# Substitutions in a minibinder against a Gemmatimonadota DNA alkylation repair protein

A site that sets nonpolar side chains among arginines and a glutamate poses two chemical problems: a binder must cover the greasy surface and accommodate the charges around it. The target here was a DNA alkylation repair protein from Gemmatimonadota, possibly a single domain of it, and the binder was a 91-residue miniprotein. All structures and binding effects were computed rather than measured, and they may be mistaken.

Target sequence: MSPFVQARQLNPEAGSHPVSGDPREVRAALRADERSRREFPYYEARYGARGARFGASDGAWIATLAEHGQEGVDRQVLWLGEVLSCRGMPRWLLEHHLELLHDELVEALPERREGYAKLLGAAGLLRSQRHARLGEDDFLALARGFEDEVGPEWSRRLRGMGGILVAAVVDEKLGIDRAVPVLREWAADPSRFPPTWIAAVGRTLHAARARVGVTPPGEAGPTRPGFPR

Starting binder: MSDKTLDEIVGLDSDDGLDGVDFDEVVEKLAEIRGYLDDESEEAKQAYWDLFLNIAYFEIKYEPLKEAGDEEGIKELDEEFRKFVKEVLSQ

Predicted complex (target, then binder):
Amino acid sequence: MSPFVQARQLNPEAGSHPVSGDPREVRAALRADERSRREFPYYEARYGARGARFGASDGAWIATLAEHGQEGVDRQVLWLGEVLSCRGMPRWLLEHHLELLHDELVEALPERREGYAKLLGAAGLLRSQRHARLGEDDFLALARGFEDEVGPEWSRRLRGMGGILVAAVVDEKLGIDRAVPVLREWAADPSRFPPTWIAAVGRTLHAARARVGVTPPGEAGPTRPGFPR
Amino acid sequence: MSDKTLDEIVGLDSDDGLDGVDFDEVVEKLAEIRGYLDDESEEAKQAYWDLFLNIAYFEIKYEPLKEAGDEEGIKELDEEFRKFVKEVLSQ
Repeated sequence: MSPFVQARQLNPEAGSHPVSGDPREVRAALRADERSRREFPYYEARYGARGARFGASDGAWIATLAEHGQEGVDRQVLWLGEVLSCRGMPRWLLEHHLELLHDELVEALPERREGYAKLLGAAGLLRSQRHARLGEDDFLALARGFEDEVGPEWSRRLRGMGGILVAAVVDEKLGIDRAVPVLREWAADPSRFPPTWIAAVGRTLHAARARVGVTPPGEAGPTRPGFPR
Repeated sequence: MSDKTLDEIVGLDSDDGLDGVDFDEVVEKLAEIRGYLDDESEEAKQAYWDLFLNIAYFEIKYEPLKEAGDEEGIKELDEEFRKFVKEVLSQ
């Protein structure tokens, strides 16, 4: 049984909703956040150090989901994925983060591994929805195309950015209309990036849209949970 | 606060730096000194978690530096860590 604390005790900018107050789960959330930020320099480049406290409070909240059934975990993860995607973090980033968080939680509390395995189930659901719109080989080929176009220095500096761009298009096709515009606001900013980078962004978004195809009008995203904001 | 008190808290009387630090023990010692453990107010609970998160970040930052053998990075992190502990103790 994990103690609960308010999210704002871990992150002053968060709300009062309950999150894990178990130091082992909070530390696991911090480790997973640090690993995600190292793997995707985009996080620091766009959101700075401020994002780390959200990483702690969001991870501590996700840890509490281990007490629910898989269907409940999936519903909450789909809701979080939509929120993050609307803020510039496509669901592909959450797929990877859930895997890292699972690994850190199991390392910290191996006796709870069966509960934490549901985080991998939720990551699998996100992946399955992405693959229904764009297969993994096409996803990786589009991401590599961006990286080849911008060159090795940019690809090292903003590792994973090609995948982030392609993933935003997949999220758009899944009904998250803000996913591409909110990402372009940062990634195509001429005060931050040269014209060749901005052109590559535009070409990658266009190519990804051509591969995901047209979804008939009225296709709905997942049902939102009743969780207040 | 004296360097002796700082060394007692971090468990270091030598030049080993962060390698021998028990970060959980540092959190408990600092929280006890500051009176956070006996205070049930929301302010004390917030202060405890702020302390915990700051100490945890030092531990988490140290791990990749150690794996990489980044001696300059480790020295810089150790200086920041000791400065942080001194600030906590001096309040």

In the starting model, binder helix 3 supplied most of the interface. Its Trp49, Phe52, Leu53 and Ile60 covered a patch that included target Val5, Leu10, Pro23, Val26 and Leu30. Binder Asp24, Asp50, Glu59 and Glu63 paired with target arginines, and binder Lys61 with target Glu34. Each step altered the current lead, initially this design, and was compared with it. Substitutions always refer to the binder.

## The face of helix 3

Following D50P+E59D in step 1, the complex was predicted to be less stable. Binder Glu59 had formed salt bridges with target Arg27 and Arg31, whereas the shorter aspartate only grazed Arg27. Pro50 gave up the salt bridge to target Arg53 and, lacking a backbone NH, may also have strained the helix. Either substitution could have been responsible.

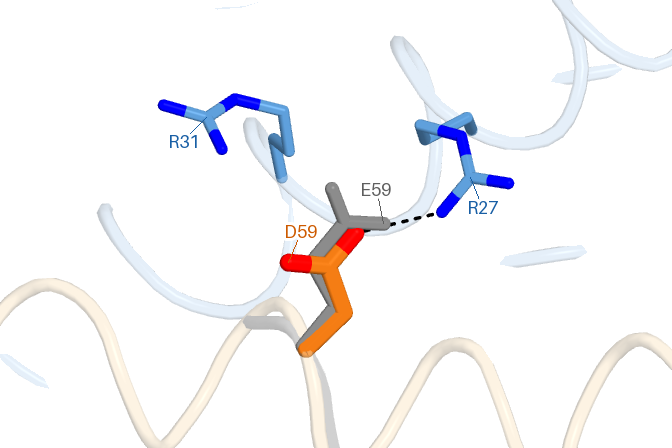
E59D beside target Arg27 and Arg31, with the old side chain in gray, the new one in orange and target residues in blue. In every panel, a dashed line is a polar contact in that particular model; the text counts only contacts that most of the models share.

Due to W49Y+L53F in step 2, the modelled interaction was severely undermined. Binder Trp49 had lain against target Val5, Gln9, Leu10, Gly21, Pro23 and Val26, and binder Leu53 against Leu10, Leu30 and Arg53. The variant could not be placed reliably on the target. Tyrosine offers less nonpolar surface than tryptophan, and phenylalanine may have crowded the space that leucine filled.

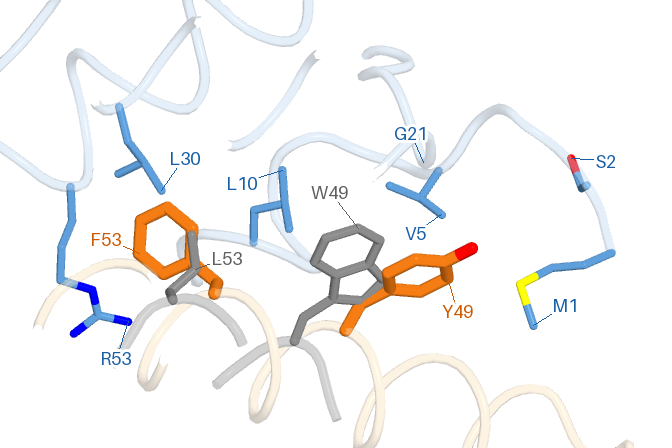
W49Y+L53F with target residues including Val5, Leu10, Leu30 and Arg53.

Predicted binding strength for the Q46R+I60V variant in step 3 seemed level with the current lead. Valine kept the contacts of binder Ile60 with target Leu30, Arg31 and Glu34, suggesting that the extra carbon was dispensable. Binder Arg46 lost the glutamine's hydrogen bond to the backbone of target Gln9, at no evident net cost. The starting design remained the lead.

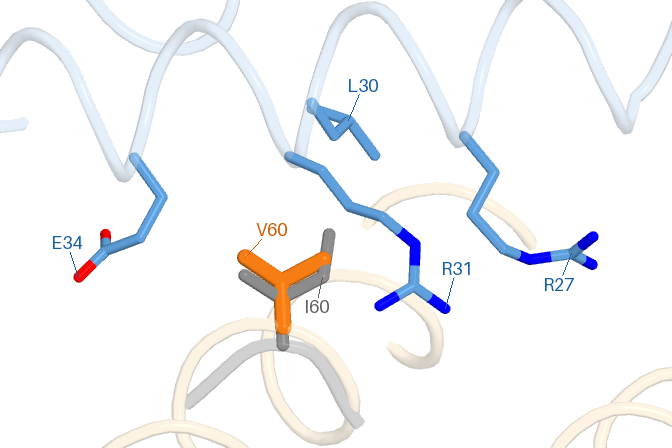
I60V with target Arg27, Leu30, Arg31 and Glu34.

In step 4, our model estimated that K45Y+P64W diminished binding. Binder Lys45 and Pro64 had only brushed target Gln9 and Arg38, respectively, and the variant had no dependable binding mode. Bulky rings may have suited these polar margins poorly, but the slight original contacts did not explain the loss.

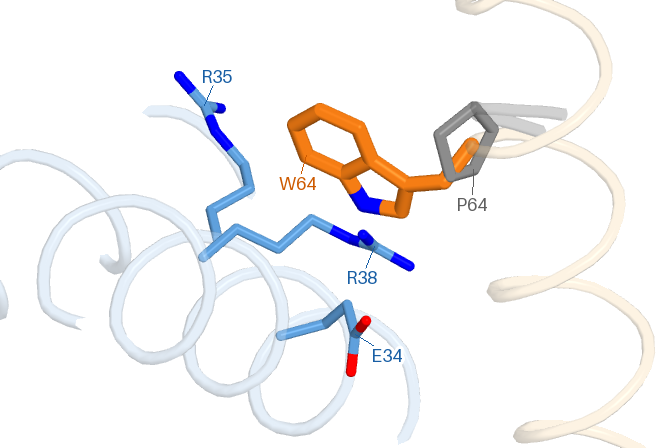
P64W near target Glu34, Arg35 and Arg38.

Once W49Y+E63Q was in the sequence in step 5, expected affinity was far lower, and the binder's placement was uncertain. Glutamine removed the charge with which binder Glu63 had paired with target Arg31. The recurrence of W49Y in a large loss pointed toward the tryptophan, although it was not changed alone.

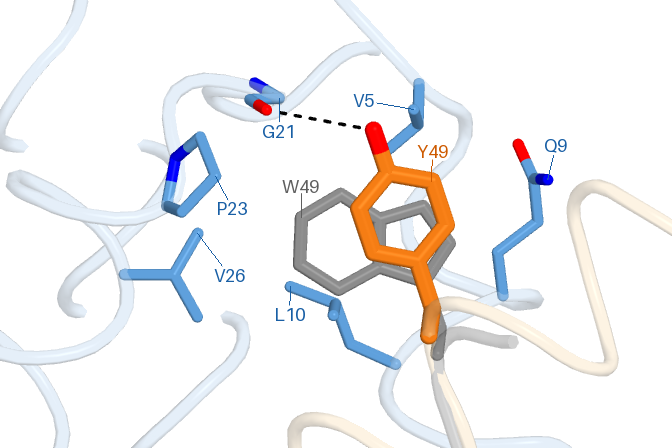
W49Y with target Val5, Gln9, Leu10, Gly21, Pro23 and Val26.

Swapped into the current lead in step 6, K45L+I60L greatly impaired predicted binding, leaving no trustworthy pose. Isoleucine and valine, which both fitted against target Leu30, Arg31 and Glu34, branch at the beta carbon; leucine branches farther out and may have fitted less well. Alternatively, a nonpolar residue at binder position 45 may have been unwelcome beside target Gln9.

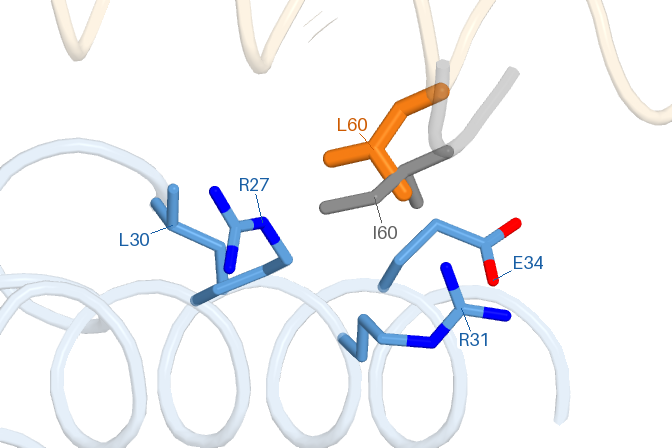
I60L with target Arg27, Leu30, Arg31 and Glu34.

Following K61R+P64R in step 7, the computed complex was much more stable, and this variant became the lead. Binder Lys61 had formed a salt bridge with target Glu34. Arg61 made no lasting contact, but binder Arg64 took over that bridge and lay against target Arg38, which proline had hardly reached. The added packing, and perhaps a more regular helix without proline, apparently outweighed the nearby like charge. The two substitutions were not separated.

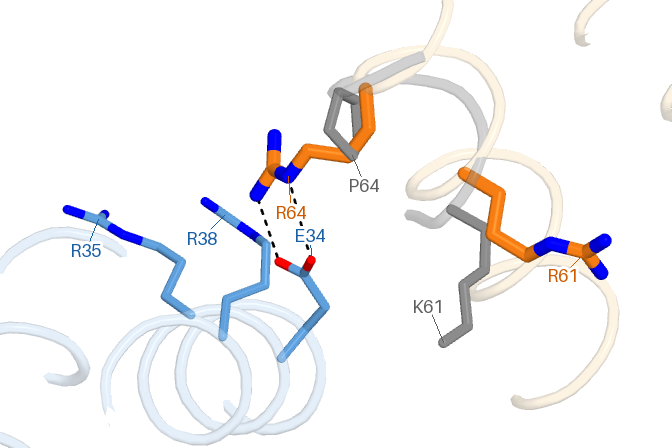
K61R+P64R with target Glu34, Arg35 and Arg38.

Due to W49Q+E59Q in step 8, the predicted interaction was badly weakened, and no convincing pose emerged. Glutamine could not supply the broad ring surface of binder Trp49, and neutralizing binder Glu59 removed the charge that paired with target Arg31. Both losses plausibly contributed.

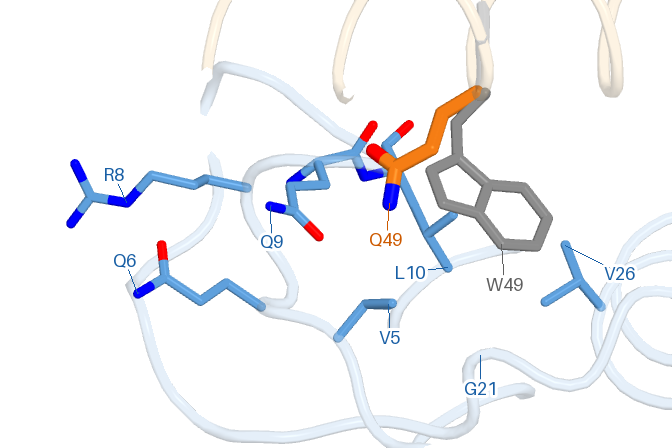
W49Q near target Val5, Gln9, Leu10 and Val26, with the variant laid onto the earlier design's pose.

## The rim and the supporting helices

Modelled binding strength for the D13L+K45Q variant in step 9 seemed far higher than for the current lead, which it replaced. Binder position 13, in helix 1, made no steady target contact as either residue, and Gln45 touched target Gln9 more lightly than lysine had.

The new contacts arose in helix 2. Binder Val27 packed against target Arg27, while binder Arg34 reached target Met1 and hydrogen-bonded to the Ser2 backbone. Binder Asp50 and Leu53 meanwhile lost contact with target Arg53. This suggested a shift in how the binder sat, which could not be assigned to either substitution alone.

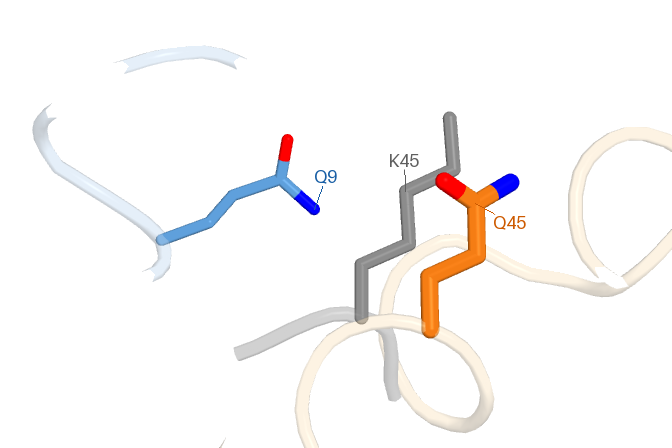
K45Q beside target Gln9.

In step 10, our model estimated that Y48F+D50N left binding essentially unchanged. Binder Phe48 rested against target Pro23, which tyrosine had only skimmed, while binder Arg34 lost its contact with Met1. Binder Asp50 no longer had a steady partner, which probably explained why its charge could be spared. Neither substitution was kept.

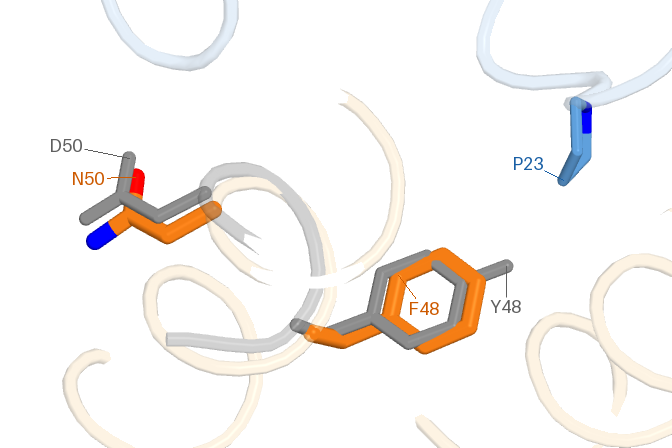
Y48F+D50N, with target Pro23 drawn.

Once Y48F+Y57Q was in the sequence in step 11, predicted affinity was about the same, and the lead stayed in place. Binder Phe48 again packed against target Pro23, whereas Gln57 gave up most of the tyrosine's contact with target Leu30. Either both effects were small or they offset each other.

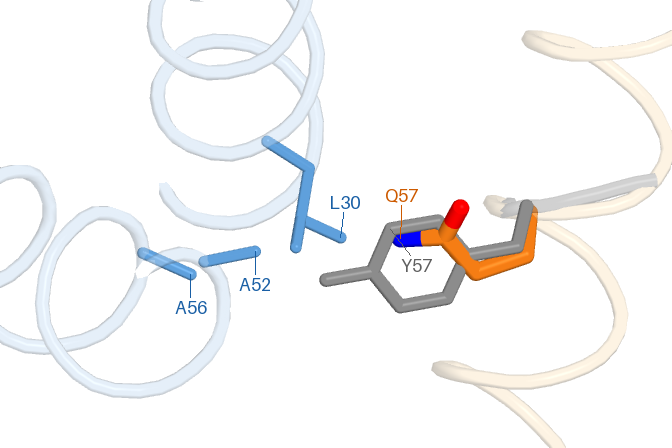
Y57Q with target Leu30, Ala52 and Ala56.

Swapped into the current lead in step 12, E28F+A31N impaired computed binding. In helix 2, binder Glu28 had lain just within reach of target Arg24, while phenylalanine found no steady partner. Binder Asn31 made closer contact with target Pro23 than alanine had. Losing a negative charge near the arginine, or the helix-favoring alanine, may have outweighed that contact.

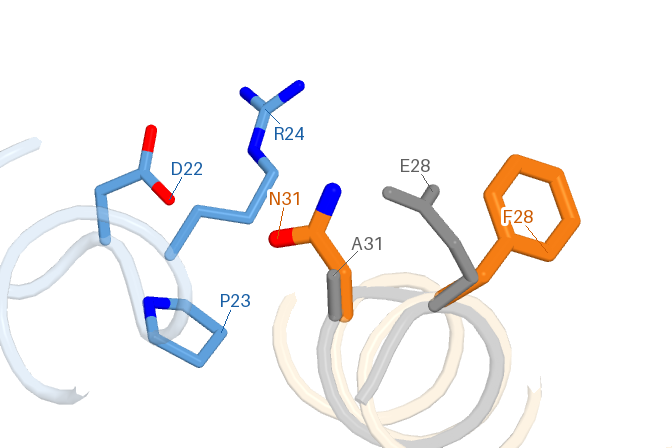
E28F+A31N with target Asp22, Pro23 and Arg24.

Following V10L+R34K in step 13, the complex was predicted to be less stable. Binder Arg34 had packed against target Met1 and Pro23 and hydrogen-bonded to the backbones of Ser2 and Gly21. Lysine merely rested against Gly21, suggesting that the broad guanidinium group mattered beyond its charge. Binder position 10 had no steady target contact before or after, though an indirect effect remained possible.

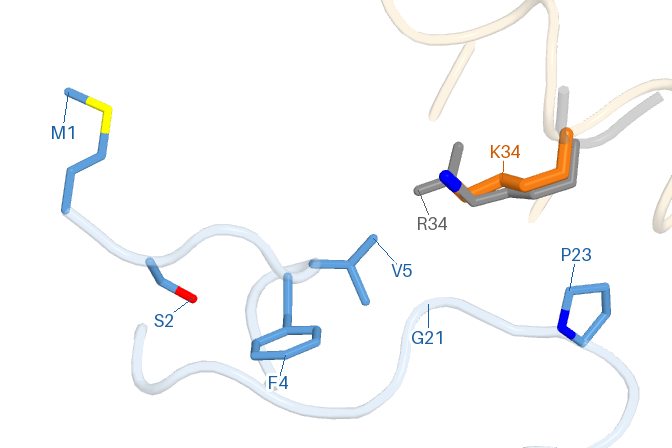
R34K with target residues including Met1, Ser2, Gly21 and Pro23.

Due to R34K+Y57Q in step 14, the computed interaction was heavily undermined. Binder Lys34 held no steady contact, and Gln57 only grazed target Leu30 and Ala52. Binder Val27 lost target Arg27, and binder Asp38 lost its hydrogen bond to the Ser2 backbone. Renewed contacts with target Arg53 did not compensate. Because Y57Q had been tolerated alongside Y48F, R34K was the likelier cause.

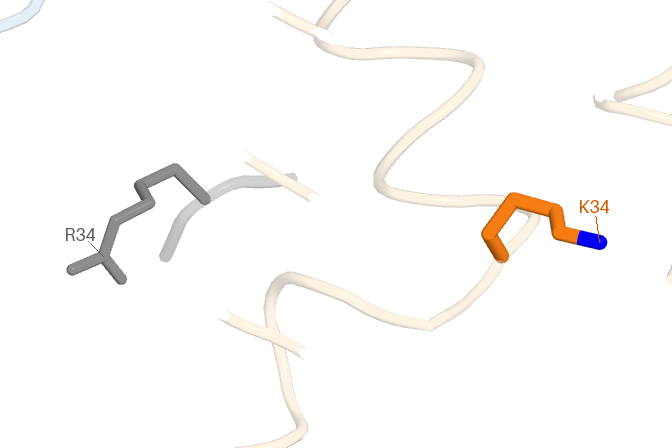
R34K, with the old binder laid onto the new pose and no target residue close enough to be drawn.

Predicted binding strength for the G11E+S14L variant in step 15 seemed far below that of the current lead. Neither binder position, in helix 1 and the following loop, contacted the target steadily before or after. Nevertheless, the helix 2 contacts gained in step 9 disappeared, while binder Glu42 and Gln46 engaged target Arg8. The substitutions may have altered the binder's shape or seating indirectly.

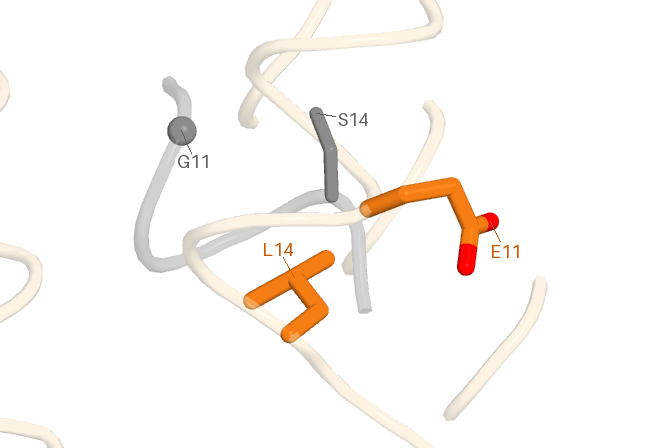
G11E+S14L, with the old binder laid onto the new pose and no target residue near enough to be shown.

## What the target favored

The best design came from step 9 and carried D13L+K45Q+K61R+P64R. It had a confidently modelled interface and was predicted to bind far better than the starting design.

Final binder: MSDKTLDEIVGLLSDDGLDGVDFDEVVEKLAEIRGYLDDESEEAQQAYWDLFLNIAYFEIRYERLKEAGDEEGIKELDEEFRKFVKEVLSQ

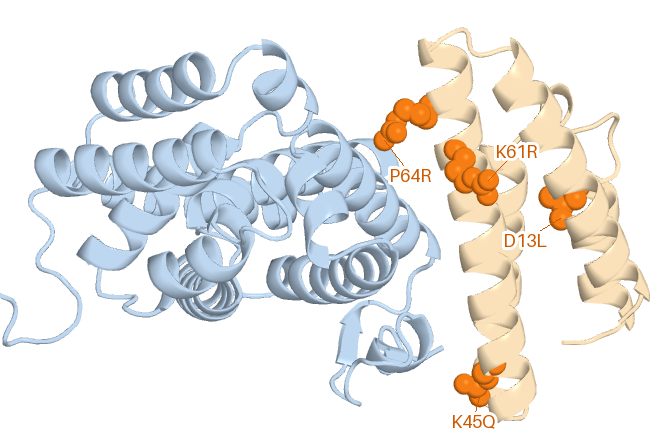
The final complex, with the target in pale blue, the binder in pale orange and side chains that differ from the start as orange spheres.

Because substitutions came in pairs, preferences at single positions remained inferences. The predictions favored a nonpolar core of binder Trp49, Phe52 and Leu53 over the target patch from Val5 to Leu30, with isoleucine or valine at position 60. Around it, they favored acidic side chains facing target Arg27 and Arg31: binder Asp24, Glu63 and a full-length Glu59. They also favored arginine at both ends of the interface, with binder Arg64 beside target Glu34 and binder Arg34 bonding to the backbone of target Ser2 and Gly21. Leu13 and Gln45 together accompanied closer engagement of helix 2, while binder positions 46, 48, 50 and 57 showed some tolerance.

The predictions argued against replacing binder Trp49, shortening or neutralizing the glutamates, substituting lysine for Arg34, or placing proline at position 50. Leucine at 60 and bulky hydrophobic residues at the polar margins were also suspect, and changes around helix 1 could not be assumed harmless merely because they lay off the interface.